# Design review: an antibody Fv against a Staphylococcaceae SH3 domain-containing protein

The starting design is an antibody Fv that meets its target, an SH3 domain-containing protein from Staphylococcaceae, with loops from both chains. All structures and outcomes here are computed predictions, untested by experiment.

Target: MAKNTHGILWKKEKATFTCKTVDLEGKQSFIYTRYHGPWTGWEIAGRLYYGQSVNYDEIYDFDGYIWIAWTVSSGARVYMPIGNSASNGQRSGDA

Starting design: VH: EVQLVESGAEVKKPGASVKVSCKASGYTRTSSRIHWVRQAPGQRLEWMGWISLYPPGEKYSQKFQDRVTITRDTSASTAYMELSSLRSEDTAIYYCARGELPFHDSGNLFGSDIMVYWGQGTLVTVSS VL: QSALTQPASVSGSPGQSITISCTGTSSDIGNYEIVSWFQQHPGKAPKLMLYDVSIRPSGVSSRFSGSKSGNTASLTISGLQAEDEADYYCSSYAIGDKYVFGGGTKLTVL

Computed backbone of the complex, before any changes:
């Protein structure tokens, strides 16, 4: 990875992520998607529910987490954390 | 330890402005916000707005957006709330609160920031 | 943005359980799982008791629990103690990257 203009580690990566996140009771759940990058304020855009997939084209390592990014049908750029960056590389879905 | 220290109490006349400061210290995550929340005597908490300590971003409550300006001085880790055209109804305690994004070991969630740390409050009295 | 609706007051005896409701709209509580509860004693700043509907910060008693159904979040305090007498506020994340507080509830321990 290299640093972007905000000093955040990133790279281009084109892959499919499928959400496999569960809640504290082990029930199928979701991950919030966000407008703006992880560096700018995390305004919530929507959700990716268990079993739903996205094709992302960027990946970031920021604030202890791995983030993916893609463009939704409206033309907006959205971002989503998918797992911890520094530890076991655990992720809340398949990528 | 995270601490928020606000500026001292103020007495103002109607039509004036007030600027309250909030100095943050201690360890924090890179992406956090300072919220401003007020409470008139015997009344409820009212959210006024937030500013991100890392650029860029701020949001205001629609009630206050025409009179409130929230700014920051990143070199001093200080946020400011300025309220203009003061009225007697603006007599209140003004709190700053630092948001932190809650991280769970469950792997689910990166909600929005939560108001974990609060300043001691700044009393602003507006009277003739 | 209208305040979230809370009862003005609730009361209970020591050892009982009480529940405080917090009702919003589809623009806040109904759309997000991002509800916090704050305890405020007289003359003090608010203290975070619950976040993300039901999660307790470190150091908060397990007597405090939370839930949400539709547009309504609830705070339940079990094993009521005199020290629980305070004002309680809910808050929610809202559409537009904004926040809203409830009107507050005065808890009296009789």
């Amino acid at each position: 990875m290299a640093k972007n203009t905000h000093g955040i580690l990133w790279k281009k990566e084109k892959a499919t992520f499928t959400c496999k996140t569960v809640d504290l009771e082990g029930k199928q759940s979701f991950i919030y998607t966000r407008y703006h990058g992880p560096w700018t304020g995390w305004e919530i855009a929507g959700r990716l529910y268990y079993g739903q997939s996205v094709n992302y084209d960027e990946i970031y390592d920021f604030d202890g987490y791995i983030w993916i990014a893609w463009t939704v049908s409206s033309g907006a750029r959205v971002y989503m954390p998918i797992g911890n960056s520094a530890s076991n590389g655990q992720r809340s879905g398949d990528a | 330890e995270v601490q928020l220290v606000e500026s001292g109490a103020e007495v103002k006349k109607p039509g004036a402005s007030v600027k309250v400061s909030c100095k943050a210290s201690g360890y924090t995550r890179t992406s956090s916000r300072i919220h401003w929340v007020r409470q008139a005597p015997g009344q409820r908490l009212e959210w006024m707005g937030w500013i991100s300590l890392y650029p860029p971003g701020e949001k205001y409550s629609q009630k206050f957006q025409d009179r409130v300006t929230i700014t920051r001085d990143t070199s001093a880790s200080t946020a400011y709330m300025e309220l203009s055209s003061l009225r007697s109804e603006d007599t209140a305690i003004y709190y700053c609160a630092r948001g932190e994004l809650p991280f769970h070991d469950s792997g689910n969630l990166f909600g929005s920031d939560i108001m974990v740390y609060w300043g001691q409050g700044t009393l602003v009295t507006v009277s003739s | 943005q209208s305040a979230l609706t809370q009862p003005a007051s609730v009361s209970g005896s020591p050892g009982q359980s009480i529940t405080i409701s917090c009702t919003g709209t589809s623009s806040d509580i109904g759309n997000y799982e991002i509800v916090s509860w704050f305890q405020q004693h007289p003359g003090k700043a608010p203290k975070l008791m619950l976040y993300d509907v039901s999660i307790r910060p470190s150091g908060v008693s397990s007597r405090f629990s939370g839930s949400k159904s539709g547009n309504t979040a609830s705070l339940t305090i079990s094993g009521l103690q005199a020290e629980d007498e305070a004002d309680y506020y809910c808050s929610s994340y809202a559409i537009g990257d904004k926040y809203v507080f409830g009107g507050g509830t005065k808890l009296t321990v009789l």

Binder residues carry H: (heavy) or L: (light), target residues have no prefix, and numbering is sequential along each chain.

H:Arg29 forms a salt bridge with target Asp63, H:Arg33 hydrogen-bonds to the Gly41 backbone, and H:Phe103 and H:Phe110 lie against Tyr65. L:Tyr32 and L:Tyr93 contact Ile44, while L:Asp97 sits near the like-charged Glu43.

## Design 1

The binder with H:R33K + H:N108Y is predicted to far outbind the starting design and becomes the baseline. In CDR-H1, H:Lys33 keeps the Gly41 hydrogen bond and adds contact with target Trp39. In CDR-H3, H:Tyr108 rests against Val22, Asp23 and Leu24, a stretch that asparagine only skimmed. The pose shifts, bringing H:Trp50 and H:Ser52 onto Trp39. Covering that indole plausibly helps, though neither substitution can be credited alone.

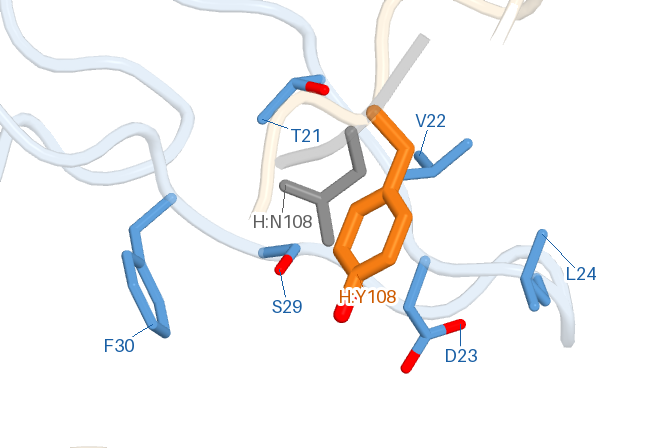
H:N108Y near target Val22, Asp23 and Leu24, with the old side chain gray, the new one orange and target residues blue. Here and below, any dashes link polar atoms that lie close in one sampled model; a bond that most other predictions lack is treated as absent in the text.

## Design 2

When H:L109K + L:N31G is modeled, the complex is stabilized, and both substitutions carry forward. H:Lys109 trades leucine's contacts with target Tyr65 and Pro81 for Phe30. L:Gly31 keeps the backbone hydrogen bond to Arg47, which needs no side chain. L:Tyr93 loses its bond to Ile44, so the contacts do not readily explain the gain.

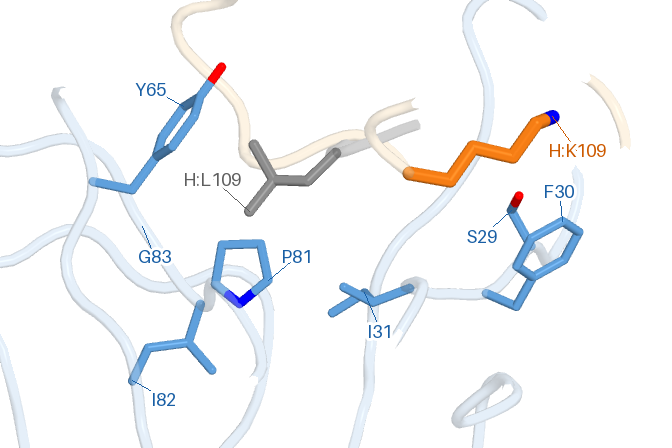
H:L109K with target Phe30, Tyr65 and Pro81.

## Design 3

Once H:F103W + L:Y93M is made, the predicted interaction is severely undermined. In the baseline, H:Phe103 contacts target Gly64 and Tyr65, and L:Tyr93 covers Ile44. The variant cannot be placed reliably, so crowding by the indole and loss of the ring over Ile44 remain conjectures.

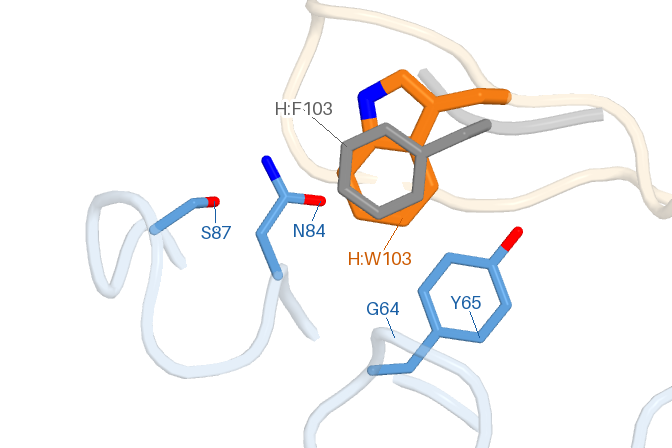
H:F103W with target Gly64, Tyr65 and Asn84.

## Design 4

The binder with L:Y32F + L:G96N is predicted to underperform the baseline. L:Phe32 still meets target Ile44 but loses target Tyr32, while L:Asn96, like glycine, only grazes Glu43. The missing hydroxyl may matter, although heavy-chain contacts also rearrange.

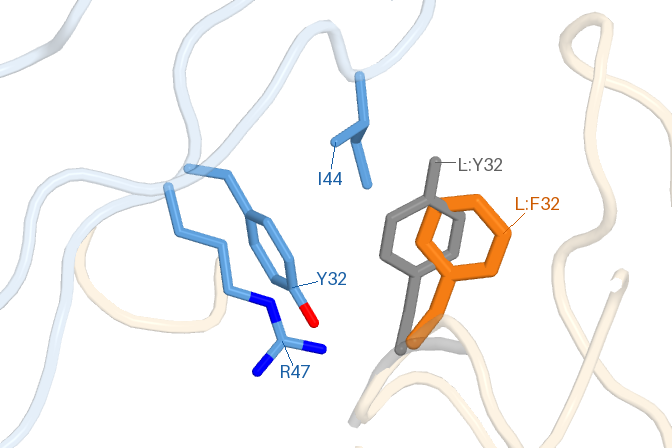
L:Y32F with target Tyr32, Ile44 and Arg47.

## Design 5

When H:G57F + L:D97E is modeled, the complex is strongly destabilized. Both new side chains reach target Trp42, and L:Glu97 bonds to the Glu43 backbone while still pairing acid with acid. However, H:Trp50 loses Trp42 and H:Lys33 loses its Gly41 bond, suggesting that the added bulk displaces better contacts.

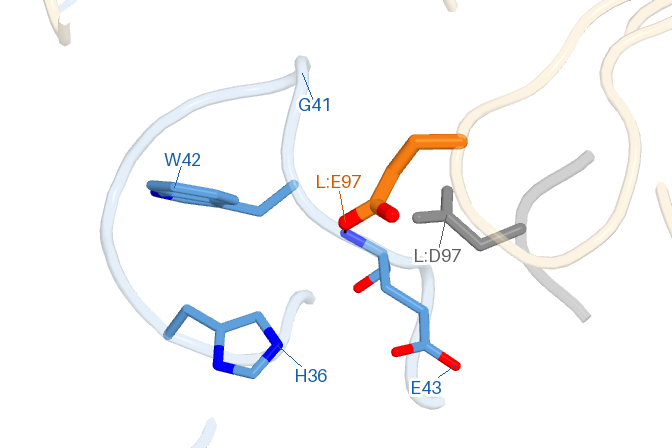
L:D97E with target Trp42 and Glu43.

## Design 6

Once H:H104N + H:S112D is made, the predicted interaction is preserved, and the baseline stands. H:Asn104 lacks histidine's backbone hydrogen bond to target Asn84, which therefore seems dispensable. H:Asp112, like serine, only brushes Arg34 and forms no salt bridge.

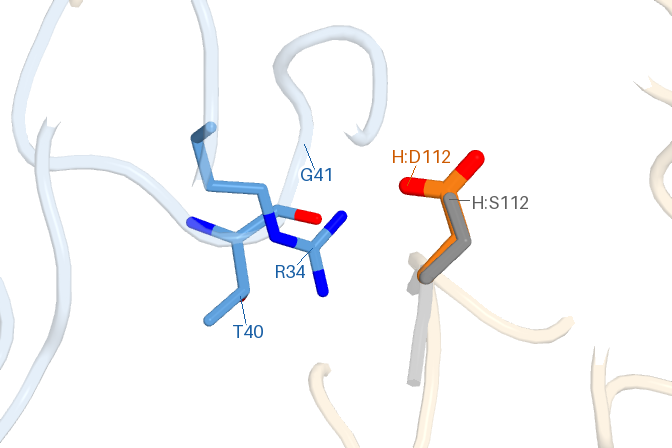
H:S112D with target Arg34, Thr40 and Gly41.

## Design 7

The binder with H:K33L + H:L101F is predicted to match the baseline and is not kept. H:Leu33 retains target Trp39 but cannot donate lysine's hydrogen bond to Gly41. H:Phe101 settles against Thr40 and Gly41, where leucine made little contact, possibly offsetting that loss.

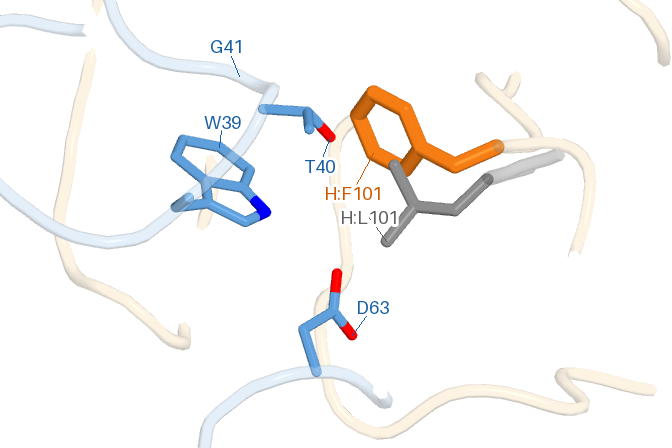
H:L101F with target Thr40 and Gly41.

## Design 8

When H:G57P + H:G111Q is modeled, the complex is greatly destabilized. H:Pro57 gains target Trp39 and Trp42, but H:Pro55 loses the former and H:Trp50 the latter. H:Gln111 touches target Tyr32 and gives up glycine's backbone bond to Arg34. Either glycine may permit a loop shape that its replacement disfavors.

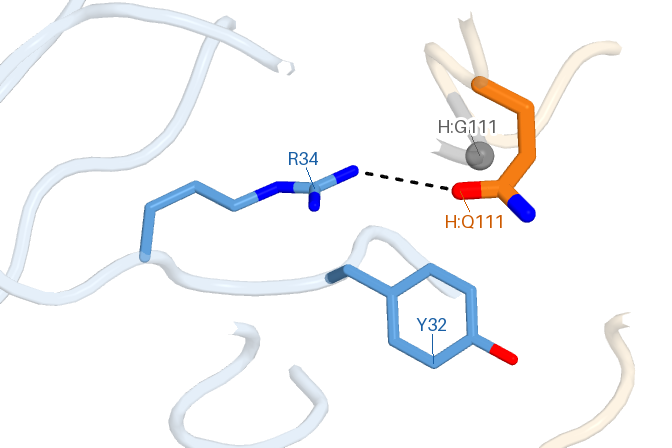
H:G111Q with target Tyr32 and Arg34.

## Design 9

Once H:R29K + H:Y54W is made, the computed interaction holds level, leaving the baseline unchanged. H:Lys29 drops the salt bridge to target Asp63. H:Trp54 keeps Phe62 and leans on His6 instead of bonding to its backbone. Broader ring contact may compensate for the lost polar links.

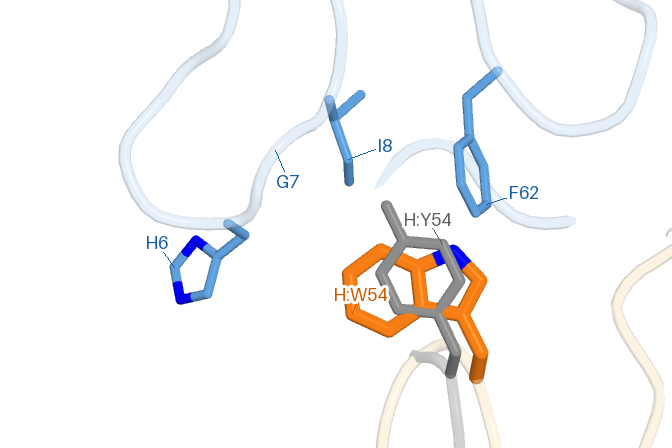
H:Y54W with target His6 and Phe62.

## Design 10

The binder with H:G57M + L:Y32G is predicted to fall far short of the baseline. It adds bulk beside target Trp42 and removes the ring that contacted target Tyr32 and Ile44. Either could be costly, but no dependable pose emerges to show how.

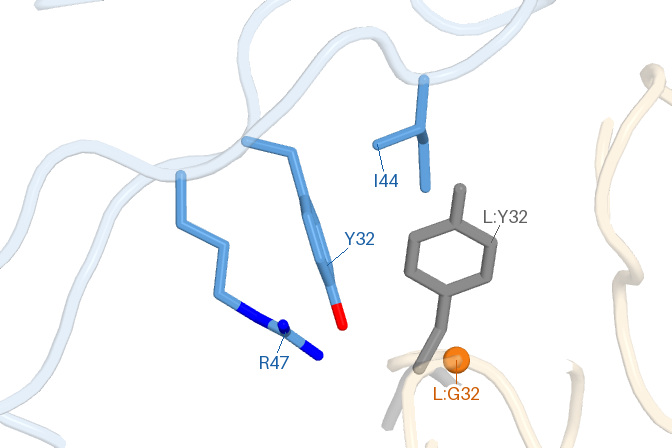
L:Y32G laid onto the baseline pose, with target Tyr32 and Ile44.

## Design 11

When H:F110Y + L:D97S is modeled, the stability of the complex is essentially unaffected, and the baseline stays. H:Tyr110 loses phenylalanine's contacts with target Arg34, Tyr65 and Pro81. L:Ser97 removes the charge beside Glu43 and bonds to the Gly41 backbone. A loss and a gain may be cancelling.

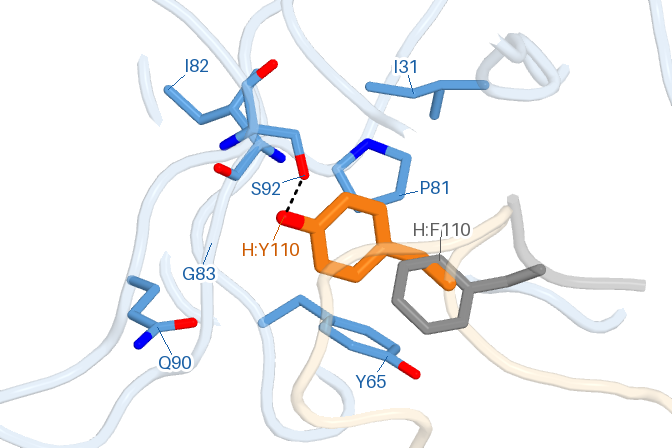
H:F110Y with target Tyr65 and Pro81.

## Design 12

Once H:L101S + L:Y32D is made, the predicted interaction is badly weakened, and the pose becomes uncertain. H:Leu101 had only glancing contacts, whereas L:Tyr32 lay against target Tyr32 and Ile44. Placing a carboxylate on that largely nonpolar patch is the likelier cause.

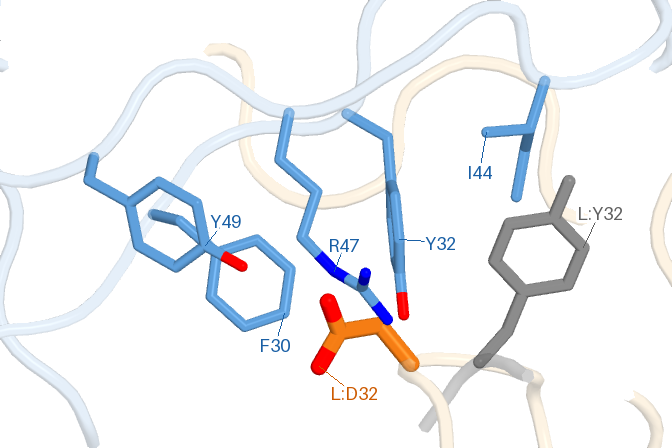
L:Y32D laid onto the baseline pose, with target Tyr32, Ile44 and Arg47.

## Design 13

The binder with H:S52R + H:P55Y is expected to bind less well than the baseline. H:Arg52 keeps target Trp39 and adds a bond to Gly41, while H:Tyr55 keeps both tryptophans but loses Phe62. The pose shifts and CDR-H1 loses contacts with Trp39 and Asp63, suggesting a poor fit for the larger pair.

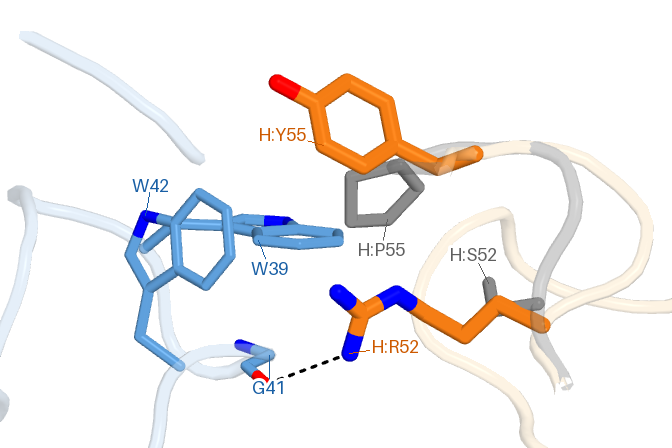
H:S52R + H:P55Y with target Trp39, Gly41 and Trp42, the old binder laid onto the new pose.

## Design 14

When H:V116A + L:D97N is modeled, the complex is stabilized, giving a new baseline. Neither H:Val116 nor H:Ala116 makes lasting target contact. L:Asn97 stays against Glu43 without the like charge and bonds to the Gly41 backbone, and L:Tyr93 regains its Ile44 bond. Relief of repulsion is plausible, though an indirect effect of alanine cannot be excluded.

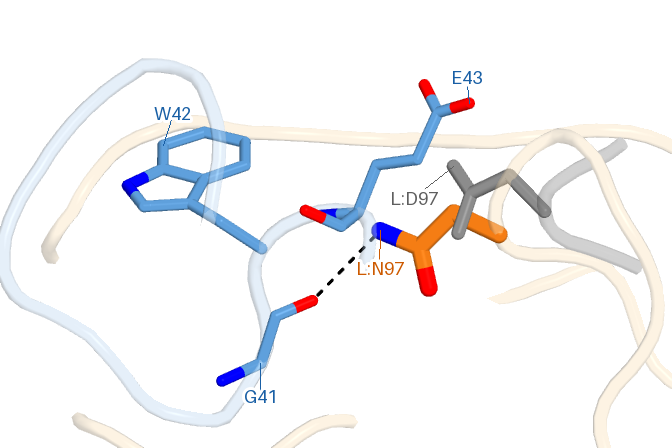
L:D97N with target Gly41, Trp42 and Glu43.

## Design 15

Once H:E100T + H:L101P is made, the predicted interaction is preserved, and neither substitution is kept. Neither original residue holds the target in this baseline. H:Thr100 adds nothing and H:Pro101 merely skims Thr40, consistent with peripheral positions.

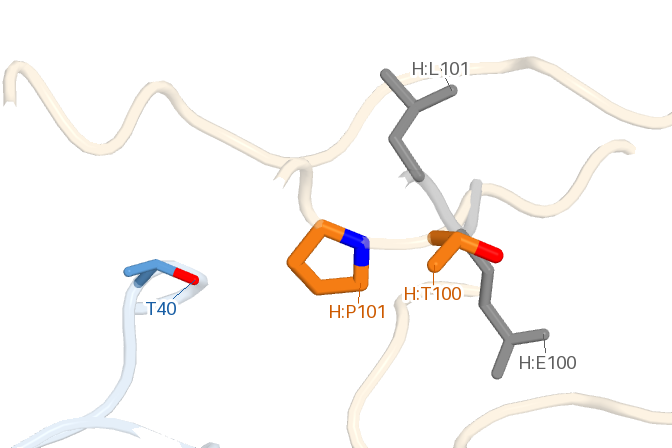
H:E100T + H:L101P with target Thr40, the old binder laid onto the new pose.

## Design 16

The binder with H:F103T + H:K109V is predicted to match the baseline, which stays. H:Thr103 largely gives up the ring's contacts with target Tyr65 and Asn84. H:Val109 meets Tyr65 and Pro81, whereas lysine was only loosely engaged, so nonpolar contact may simply move along the loop.

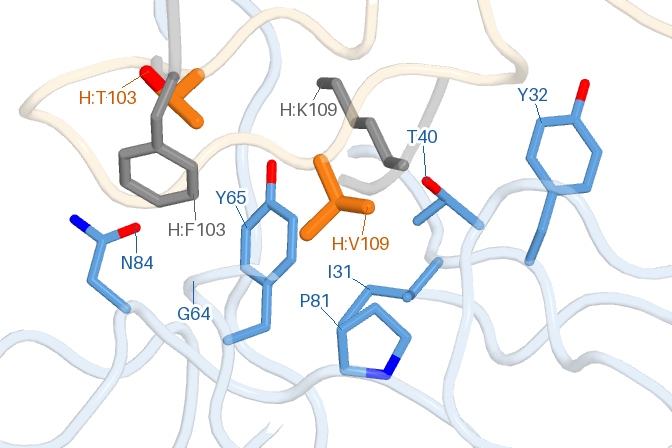
H:F103T + H:K109V with target Tyr65, Pro81 and Asn84.

## Design 17

When H:G111D + H:S112T is modeled, the complex is about as stable as before, and the baseline remains. Both original residues only graze target Arg34 and Thr40. H:Asp111 finds no steady partner despite the nearby arginine, and H:Thr112 stays marginal. Glycine thus appears unnecessary at H:111 in this baseline.

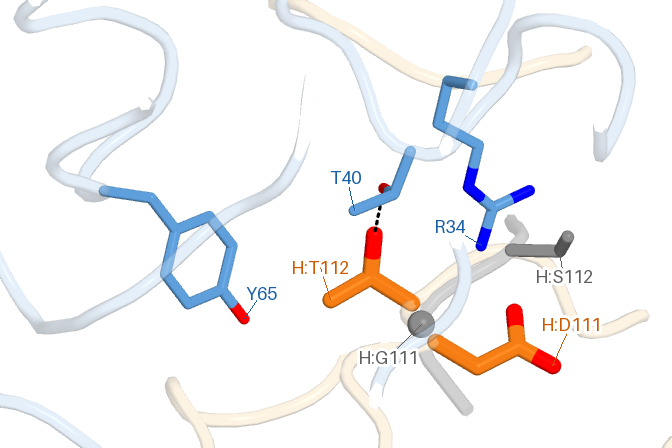
H:G111D + H:S112T with target Arg34, Thr40 and Tyr65.

## Design 18

Once H:F103H + H:Y108W is made, the predicted interaction stays level, and the pair is not adopted. H:His103 lets go of target Tyr65 and Asn84. H:Trp108 leaves Tyr65 for a patch including Ile31, Ile82 and Asn84, where its larger ring may make up the difference.

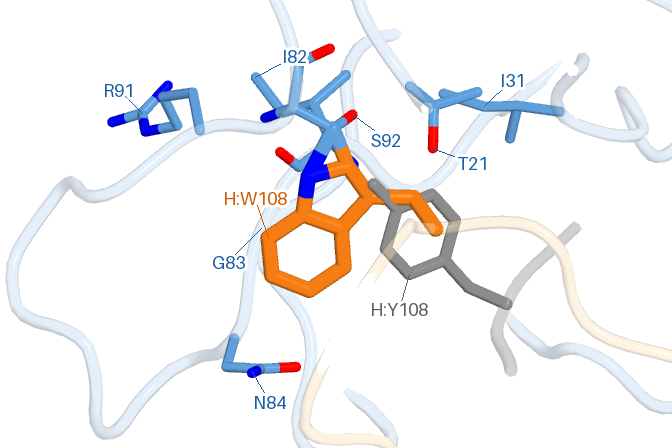
H:Y108W with target Ile31, Ile82 and Asn84, the old binder laid onto the new pose.

## What the predictions favor

Design 14 is the best overall, with a confidently modeled interface and far better predicted binding than the start. It carries H:R33K + H:N108Y + H:L109K + H:V116A + L:N31G + L:D97N.

Final design: VH: EVQLVESGAEVKKPGASVKVSCKASGYTRTSSKIHWVRQAPGQRLEWMGWISLYPPGEKYSQKFQDRVTITRDTSASTAYMELSSLRSEDTAIYYCARGELPFHDSGYKFGSDIMAYWGQGTLVTVSS VL: QSALTQPASVSGSPGQSITISCTGTSSDIGGYEIVSWFQQHPGKAPKLMLYDVSIRPSGVSSRFSGSKSGNTASLTISGLQAEDEADYYCSSYAIGNKYVFGGGTKLTVL

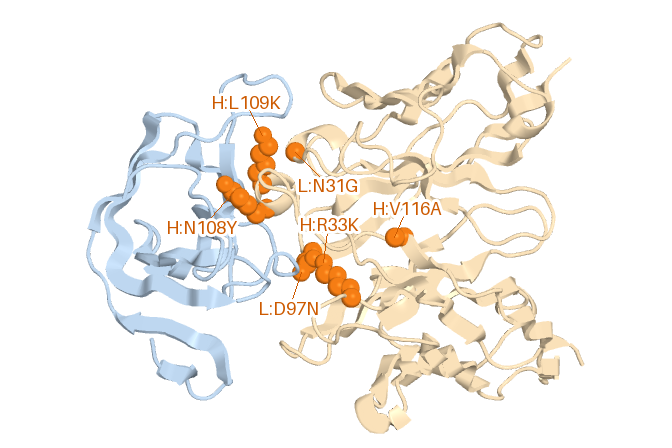
The final complex, with the target pale blue, the binder pale orange and side chains that differ from the start as orange spheres.

Because every substitution comes paired, preferences at single positions are inferences. The predictions favor close coverage of the target loop from Trp39 to Ile44. H:Lys33, H:Trp50 and the compact H:Ser52 and H:Pro55 surround Trp39. Tyrosines at L:32 and L:93 cover Ile44, and a neutral polar side chain at L:97 bonds to Gly41 without repelling Glu43. An aromatic ring at H:54 suits Phe62, while CDR-H3 tolerates several arrangements around Tyr65.

The predictions argue against an acid beside Glu43, enlarging H:Ser52 and H:Pro55 together, and replacing either tyrosine over Ile44. They also favor keeping H:Gly57, since every design that replaces it fares far worse, even when the new side chain gains contacts of its own.